# Side-chain swaps in a nanobody against an IclR-type helix-turn-helix protein

Target, an HTH iclR-type domain-containing protein from a Chloroflexota bacterium: MPLKYAEQVLGALGPGERRSASEISAELGLPLRPVYRTLTALYSQRLVNRDVSRGRRPALWWRPDVR

Starting nanobody: QVQLVESGGGSVQPGESLRLSCQASGRIFSKLNMAWYRQAPGKQRELVARITTSGKTFYGDSAWGRFTISRDNTRNTVYLQMTSLNVEDTAVYYCNGLLRSGGSVIKIDDYWGRGTQVTVSS

Structure prediction before any mutation:
Amino acid sequence: MPLKYAEQVLGALGPGERRSASEISAELGLPLRPVYRTLTALYSQRLVNRDVSRGRRPALWWRPDVR
Amino acid sequence: QVQLVESGGGSVQPGESLRLSCQASGRIFSKLNMAWYRQAPGKQRELVARITTSGKTFYGDSAWGRFTISRDNTRNTVYLQMTSLNVEDTAVYYCNGLLRSGGSVIKIDDYWGRGTQVTVSS
């Protein structure tokens, strides 16, 4: 089943960009929870990477280099 | 295949304006989300602006209130109107096209132009 917001979320992760779920949510005008769920599903499908949160800094997400 | 060619760069004084253009070859321009990025020497490339196929825009922090992205699908062209330029805007400006294939399989392809130099100096 395709994710409802997958294409929008991927479009908010430009090449070389690393962004938090809240930044993506703000760009797209979508609630944070669906954006986070979409990112997590894309991560499980290897379509995005993430780092871990560091202290008060949120996790960052990015598209892997697909060339 | 898509080729992107930027134009409109040049040298200007602080406070002046420039309009950048990026023309796409091929028939898929109307399917591309378009963006402008810039890179100054020794700095990481940064997003300036995005425009979706439907015309929705997003601006990076560097562009705030001064730059306008637009597109003309009949001319296969995306524009960046830059006003109130300052020295920190000096960079190579790159056009980017993002193709997202529809259907049940998500494919993302990026296309890059070679860049156009913008220099702001007194």

The target site combines helical residues, including Glu7, Leu10 and Glu27, with loop residues such as Pro15, Glu17 and Arg63. The binder meets it through CDR2, CDR3 and the framework. Numbering is sequential, without an antibody scheme. All structures and binding effects are computed rather than measured, and may be mistaken.

## Asparagine 96 to aspartate

The binder's Asn96, in CDR3, grazes target Pro15. The candidate bearing aspartate is predicted to bind worse than the starting sequence, which remains the working design. No reliable pose emerges, so a penalty for burying charge is only a possibility.

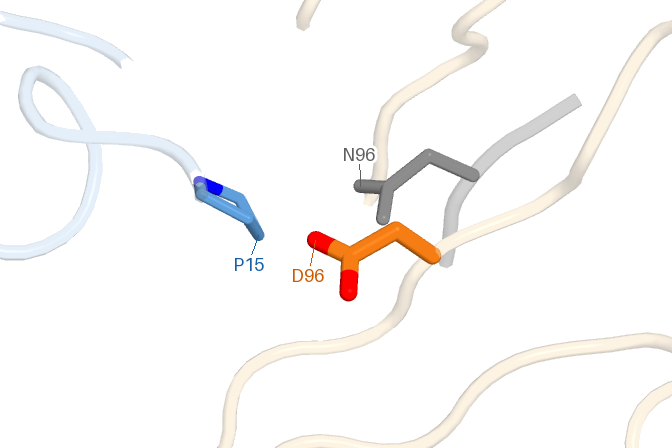
Asparagine 96 (old side chain, gray) to aspartate (new, orange), beside target Pro15 (blue). Throughout, dashed lines are the polar contacts of just the one model drawn; the text counts only contacts that most of the models share.

## Arginine 100 to serine and isoleucine 108 to valine

In CDR3, Arg100 lies against target Glu7 and hydrogen-bonds to its backbone, while Ile108 meets target Leu10. These swaps produce tighter predicted binding, and both are kept. Ser100 only brushes Glu7 and Leu10, Val108 retains Leu10, and binder Arg50 gains a hydrogen bond to the target's Gly11 backbone. Smaller residues may let the loop settle, though neither swap is isolated.

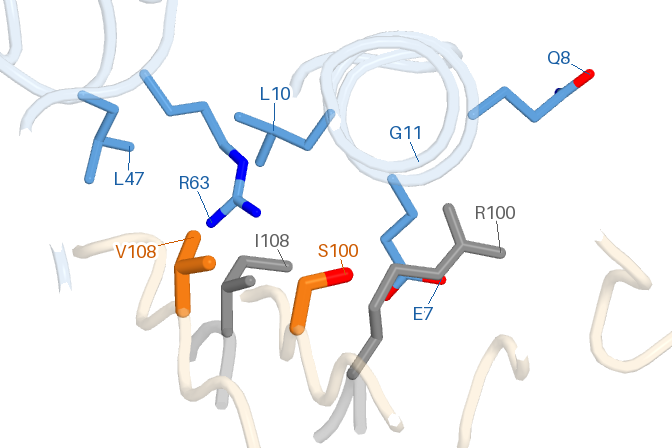
Arginine 100 to serine and isoleucine 108 to valine, with target Glu7, Leu10 and Leu47.

## Asparagine 96 to tyrosine

Asn96 still makes only glancing contact with target Pro15. The predicted change in binding for tyrosine is a large increase, and it joins the working design. Tyr96 rests against Pro15 and hydrogen-bonds to target Arg63. Aromatic rings pair well with proline, and this one probably fills underused space.

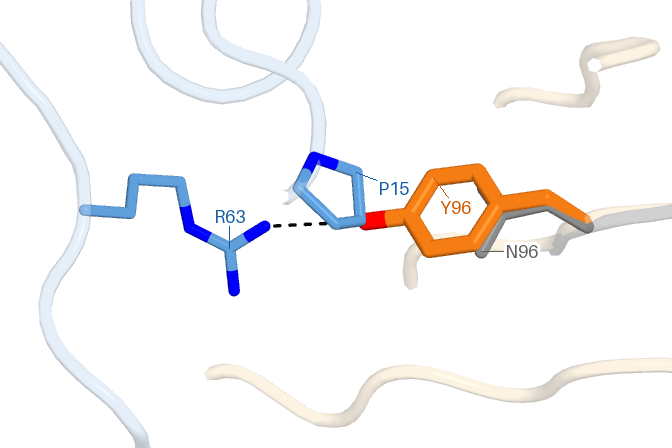
Asparagine 96 to tyrosine, with target Pro15 and Arg63.

## Serine 100 to aspartate and isoleucine 106 to valine

Ser100 skims target Glu7 and Leu10. Ile106, also in CDR3, contacts target Leu3 and Leu47, and its backbone hydrogen-bonds to Gln45. The candidate bearing both swaps is predicted to bind worse and is dropped. Asp100 sits near the similarly charged Glu7, while Val106 loses Leu3 and the Gln45 bond but gains target Ala6. Repulsion, poorer packing or both may outweigh new contacts elsewhere.

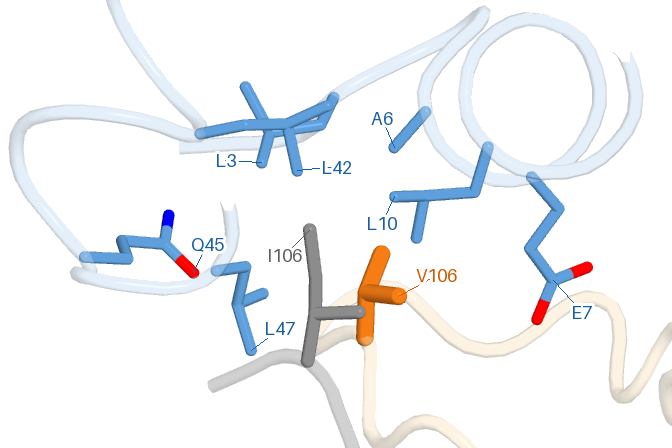
Isoleucine 106 to valine, with target Leu3, Ala6, Gln45 and Leu47.

## Lysine 56 to phenylalanine and tyrosine 96 to isoleucine

Lys56, in CDR2, hydrogen-bonds to the target's Leu28 backbone, and Tyr96 engages target Pro15 and Arg63. Together the swaps produce far weaker predicted binding, and neither is kept. The candidate has no dependable pose. Neither new side chain can hydrogen-bond and position 96 loses its ring, but these effects cannot be separated.

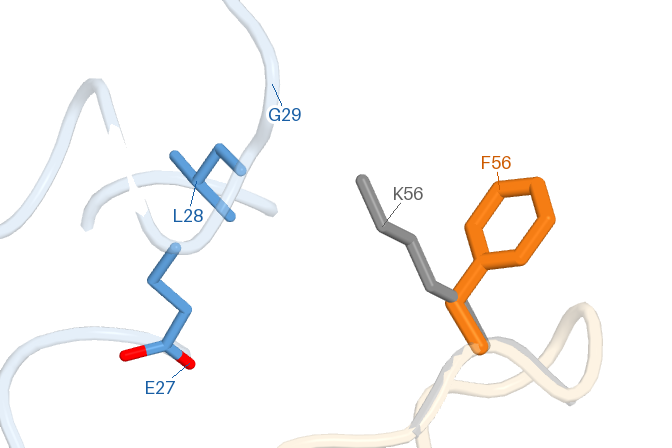
Lysine 56 to phenylalanine, overlaid on the earlier design's pose, with target Glu27, Leu28 and Gly29.

## Serine 104 to glutamine

Ser104, in CDR3, lightly touches target Leu3 and Gln45. The computed change in binding is negligible, so serine stays. Gln104 merely grazes Gln45, suggesting that the longer side chain finds no useful partner.

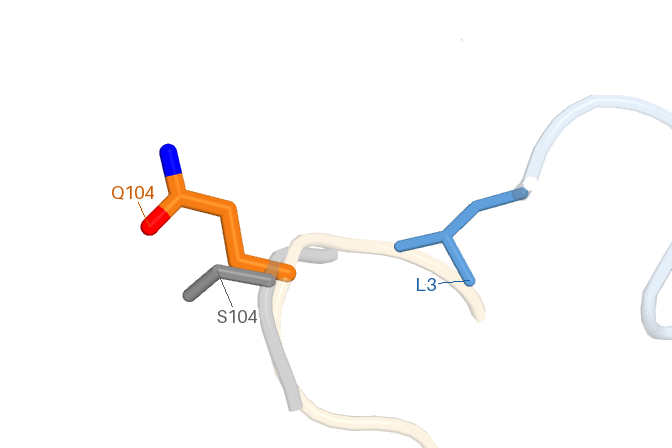
Serine 104 to glutamine, with target Leu3.

## Serine 100 to valine

Ser100 scarcely reaches target Glu7 and Leu10. The binder bearing valine is predicted to hold the target better and becomes the working design. Val100 nestles against both residues, binder Asn33 gains a hydrogen bond to Glu7, and binder Ile106 reaches target Met1. A compact nonpolar group probably suits the leucine and the hydrocarbon stem of the glutamate.

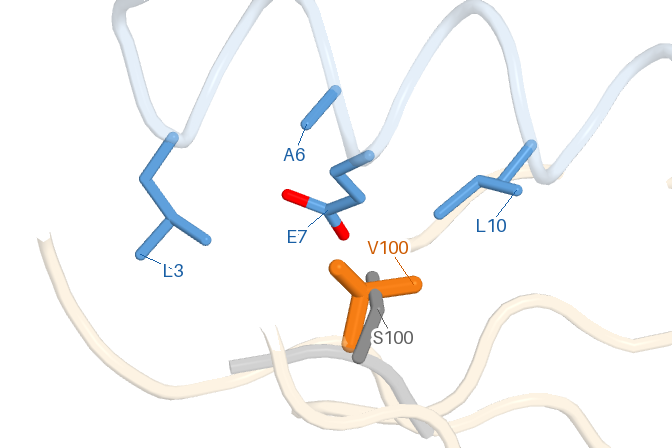
Serine 100 to valine, with target Leu3, Ala6, Glu7 and Leu10.

## Phenylalanine 58 to tyrosine and glycine 102 to leucine

Phe58, in CDR2, rests on target Glu27, while Gly102, in CDR3, skims target Leu3. The pair produces essentially unaltered predicted binding and is not adopted. Tyr58 adds a hydrogen bond to target Arg19, and Leu102 brushes target Ala6 and Glu7. Some CDR3 contacts with target Met1, Leu10 and Gln45 disappear, so gains and losses may cancel.

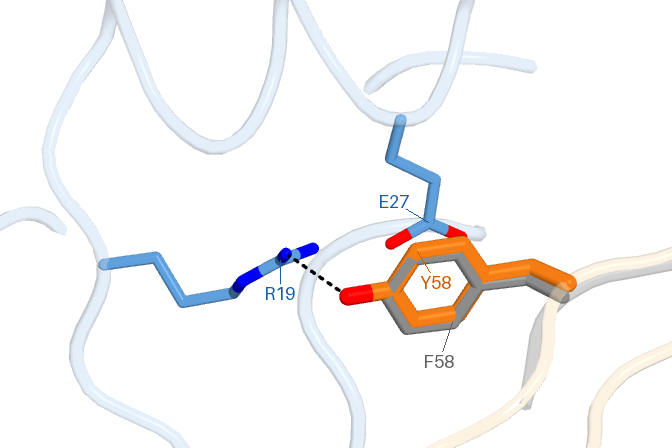
Phenylalanine 58 to tyrosine, with target Arg19 and Glu27.

## Tyrosine 96 to histidine

Tyr96 covers target Pro15 and hydrogen-bonds to Arg63. The predicted change in binding is minimal, and tyrosine stays. His96 keeps the proline contact without the hydrogen bond, which suggests that a ring against Pro15 matters more than the link to Arg63.

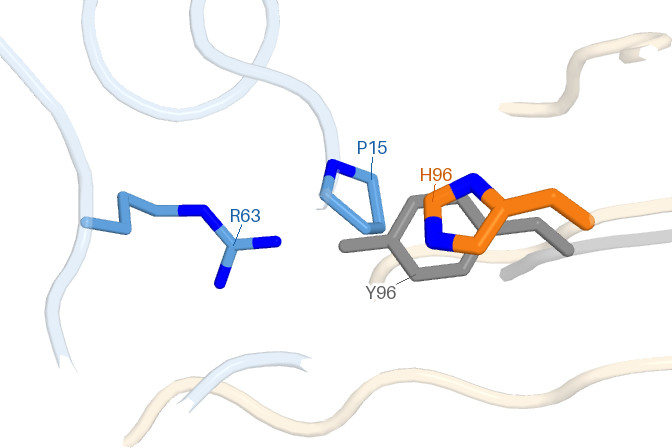
Tyrosine 96 to histidine, with target Pro15 and Arg63.

## Glycine 102 to alanine

Gly102 makes marginal contact with target Leu3. The candidate bearing alanine is expected to bind about as well as the working design, which keeps glycine. Ala102 has no consistent target contact, as would fit a peripheral position.

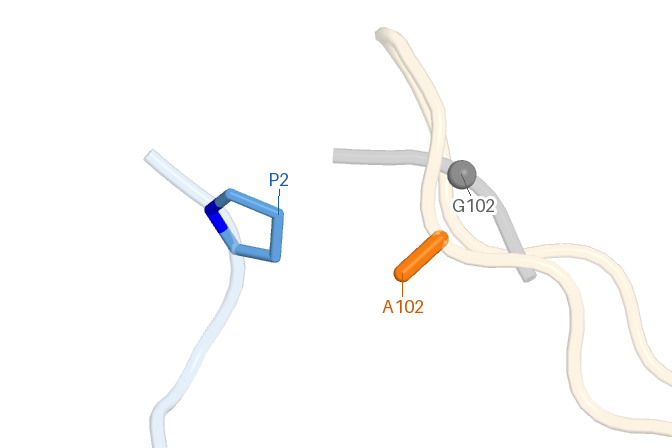
Glycine 102 to alanine, with target Pro2.

## Arginine 50 to lysine

Arg50, in CDR2, forms salt bridges with target Glu17 and Glu27 and hydrogen-bonds to the Gly11 and Ala12 backbone, despite target Arg19 nearby. The swap produces far weaker predicted binding and is rejected. Lys50 keeps the salt bridges but loses the Gly11 bond and the packing against Ala12. Among other losses, binder Tyr37 no longer hydrogen-bonds to Glu17. Charge alone seems insufficient: arginine's broad, flat tip probably reaches partners that lysine cannot.

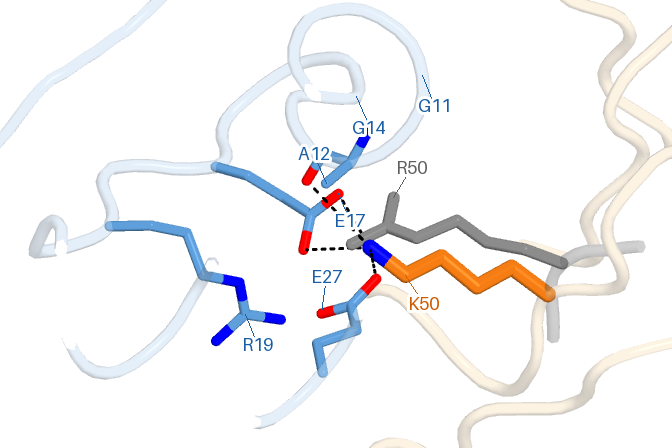
Arginine 50 to lysine, with target Gly11, Ala12, Glu17, Arg19 and Glu27.

## Phenylalanine 58 to asparagine

The ring of Phe58 leans on target Glu27. The modelled change in binding is negligible, and phenylalanine remains. Asn58 preserves that contact, so an aromatic ring appears unnecessary here.

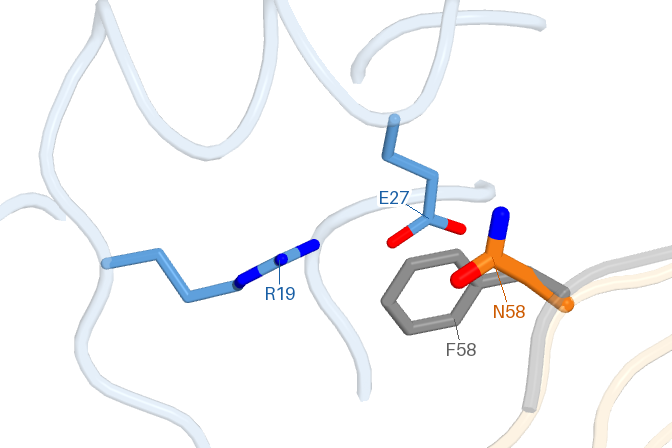
Phenylalanine 58 to asparagine, with target Arg19 and Glu27.

## Aspartate 110 to serine

Asp110, in CDR3, forms a salt bridge with target Arg63 and touches Val66. The binder bearing serine is predicted to bind about equally well, and aspartate stays. Ser110 hydrogen-bonds to Arg63, which may compensate for the missing charge pair.

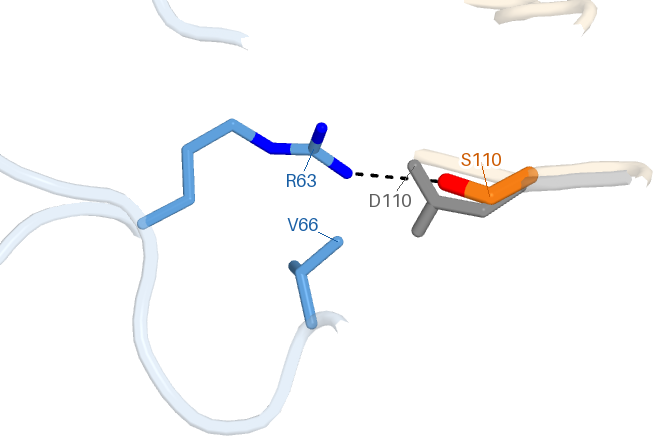
Aspartate 110 to serine, with target Arg63 and Val66.

## Phenylalanine 58 to leucine

Phe58 again starts against target Glu27. Leucine produces weaker predicted binding and is discarded. Leu58 still meets Glu27. Binder Ser104 loses its backbone bond to target Gln45, but that also happens in neutral candidates, so the contacts do not explain the decline.

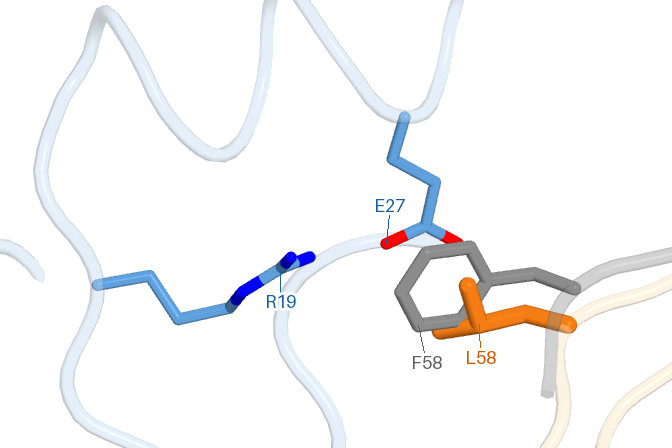
Phenylalanine 58 to leucine, with target Arg19 and Glu27.

## Serine 104 to glycine

In the working design, the Ser104 backbone hydrogen-bonds to target Gln45. The predicted change in binding is close to none, and serine is retained. Gly104 only brushes Gln45, implying that the bond contributes little.

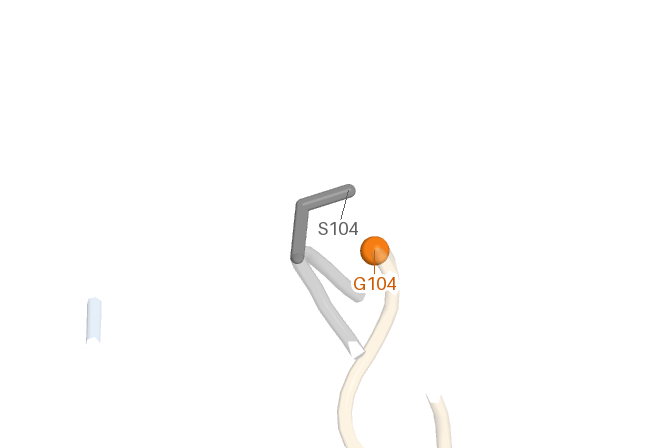
Serine 104 to glycine, with no target residue near enough to draw.

## Phenylalanine 58 to tryptophan

Phe58 contacts target Glu27 without a hydrogen bond. The candidate bearing tryptophan is predicted to bind about as well as the working design and is not carried forward. Trp58 keeps the contact and adds a hydrogen bond to Glu27, which perhaps only replaces one with water.

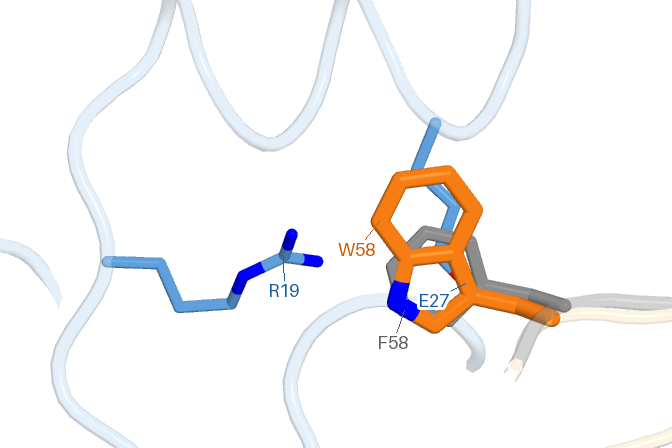
Phenylalanine 58 to tryptophan, with target Arg19 and Glu27.

## Valine 105 to threonine

Val105, in CDR3, grazes target Gln45. The swap leaves predicted binding essentially unaltered, and valine stays. The similarly shaped Thr105 touches Gln45 just as lightly, while binder Asn33 loses its bond to target Glu7 at no evident cost.

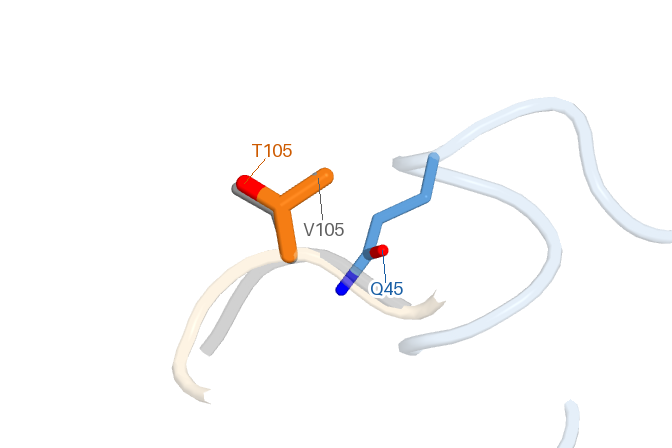
Valine 105 to threonine, with target Gln45.

## Valine 108 to alanine

Val108 now sits against target Leu47. The computed change in binding is negligible, so valine is kept. Ala108 gives up that contact and skims target Leu10 and Arg63, suggesting that little bulk is needed here.

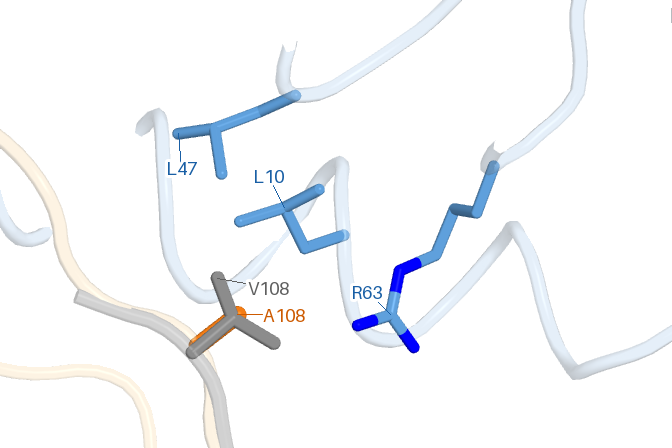
Valine 108 to alanine, with target Leu10, Leu47 and Arg63.

## The resulting design

The best design overall: QVQLVESGGGSVQPGESLRLSCQASGRIFSKLNMAWYRQAPGKQRELVARITTSGKTFYGDSAWGRFTISRDNTRNTVYLQMTSLNVEDTAVYYCYGLLVSGGSVIKVDDYWGRGTQVTVSS

Relative to the start, it carries asparagine 96 to tyrosine, arginine 100 to valine and isoleucine 108 to valine. Its predicted binding is far better, and its interface is modelled with confidence.

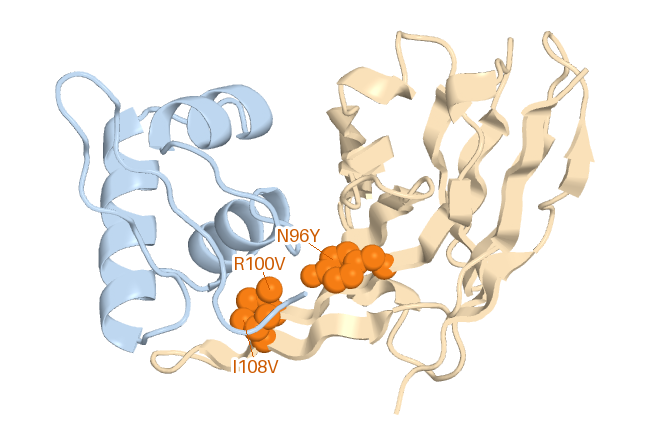
The whole final complex, with the target pale blue, the binder pale orange and the changed side chains as orange spheres.

## What this target wants from a binder

The predictions favor arginine at binder position 50, spanning target Glu17, Glu27 and the Gly11 and Ala12 backbone. They also favor a ring at 96, tyrosine or histidine, against target Pro15, and a compact nonpolar residue such as valine at 100, against target Glu7 and Leu10. Binder Lys56 and Ile106 are reasonable to preserve, although each is changed only alongside another swap.

Binder positions 102, 104, 105, 108 and 110 tolerate the alternatives tried, and 58 accepts aromatic residues or asparagine. The predictions argue against lysine at 50, leucine at 58 and aspartate at 96. Less certainly, because the evidence comes from paired swaps, they also disfavor isoleucine at 96 and a negative charge at 100 beside target Glu7.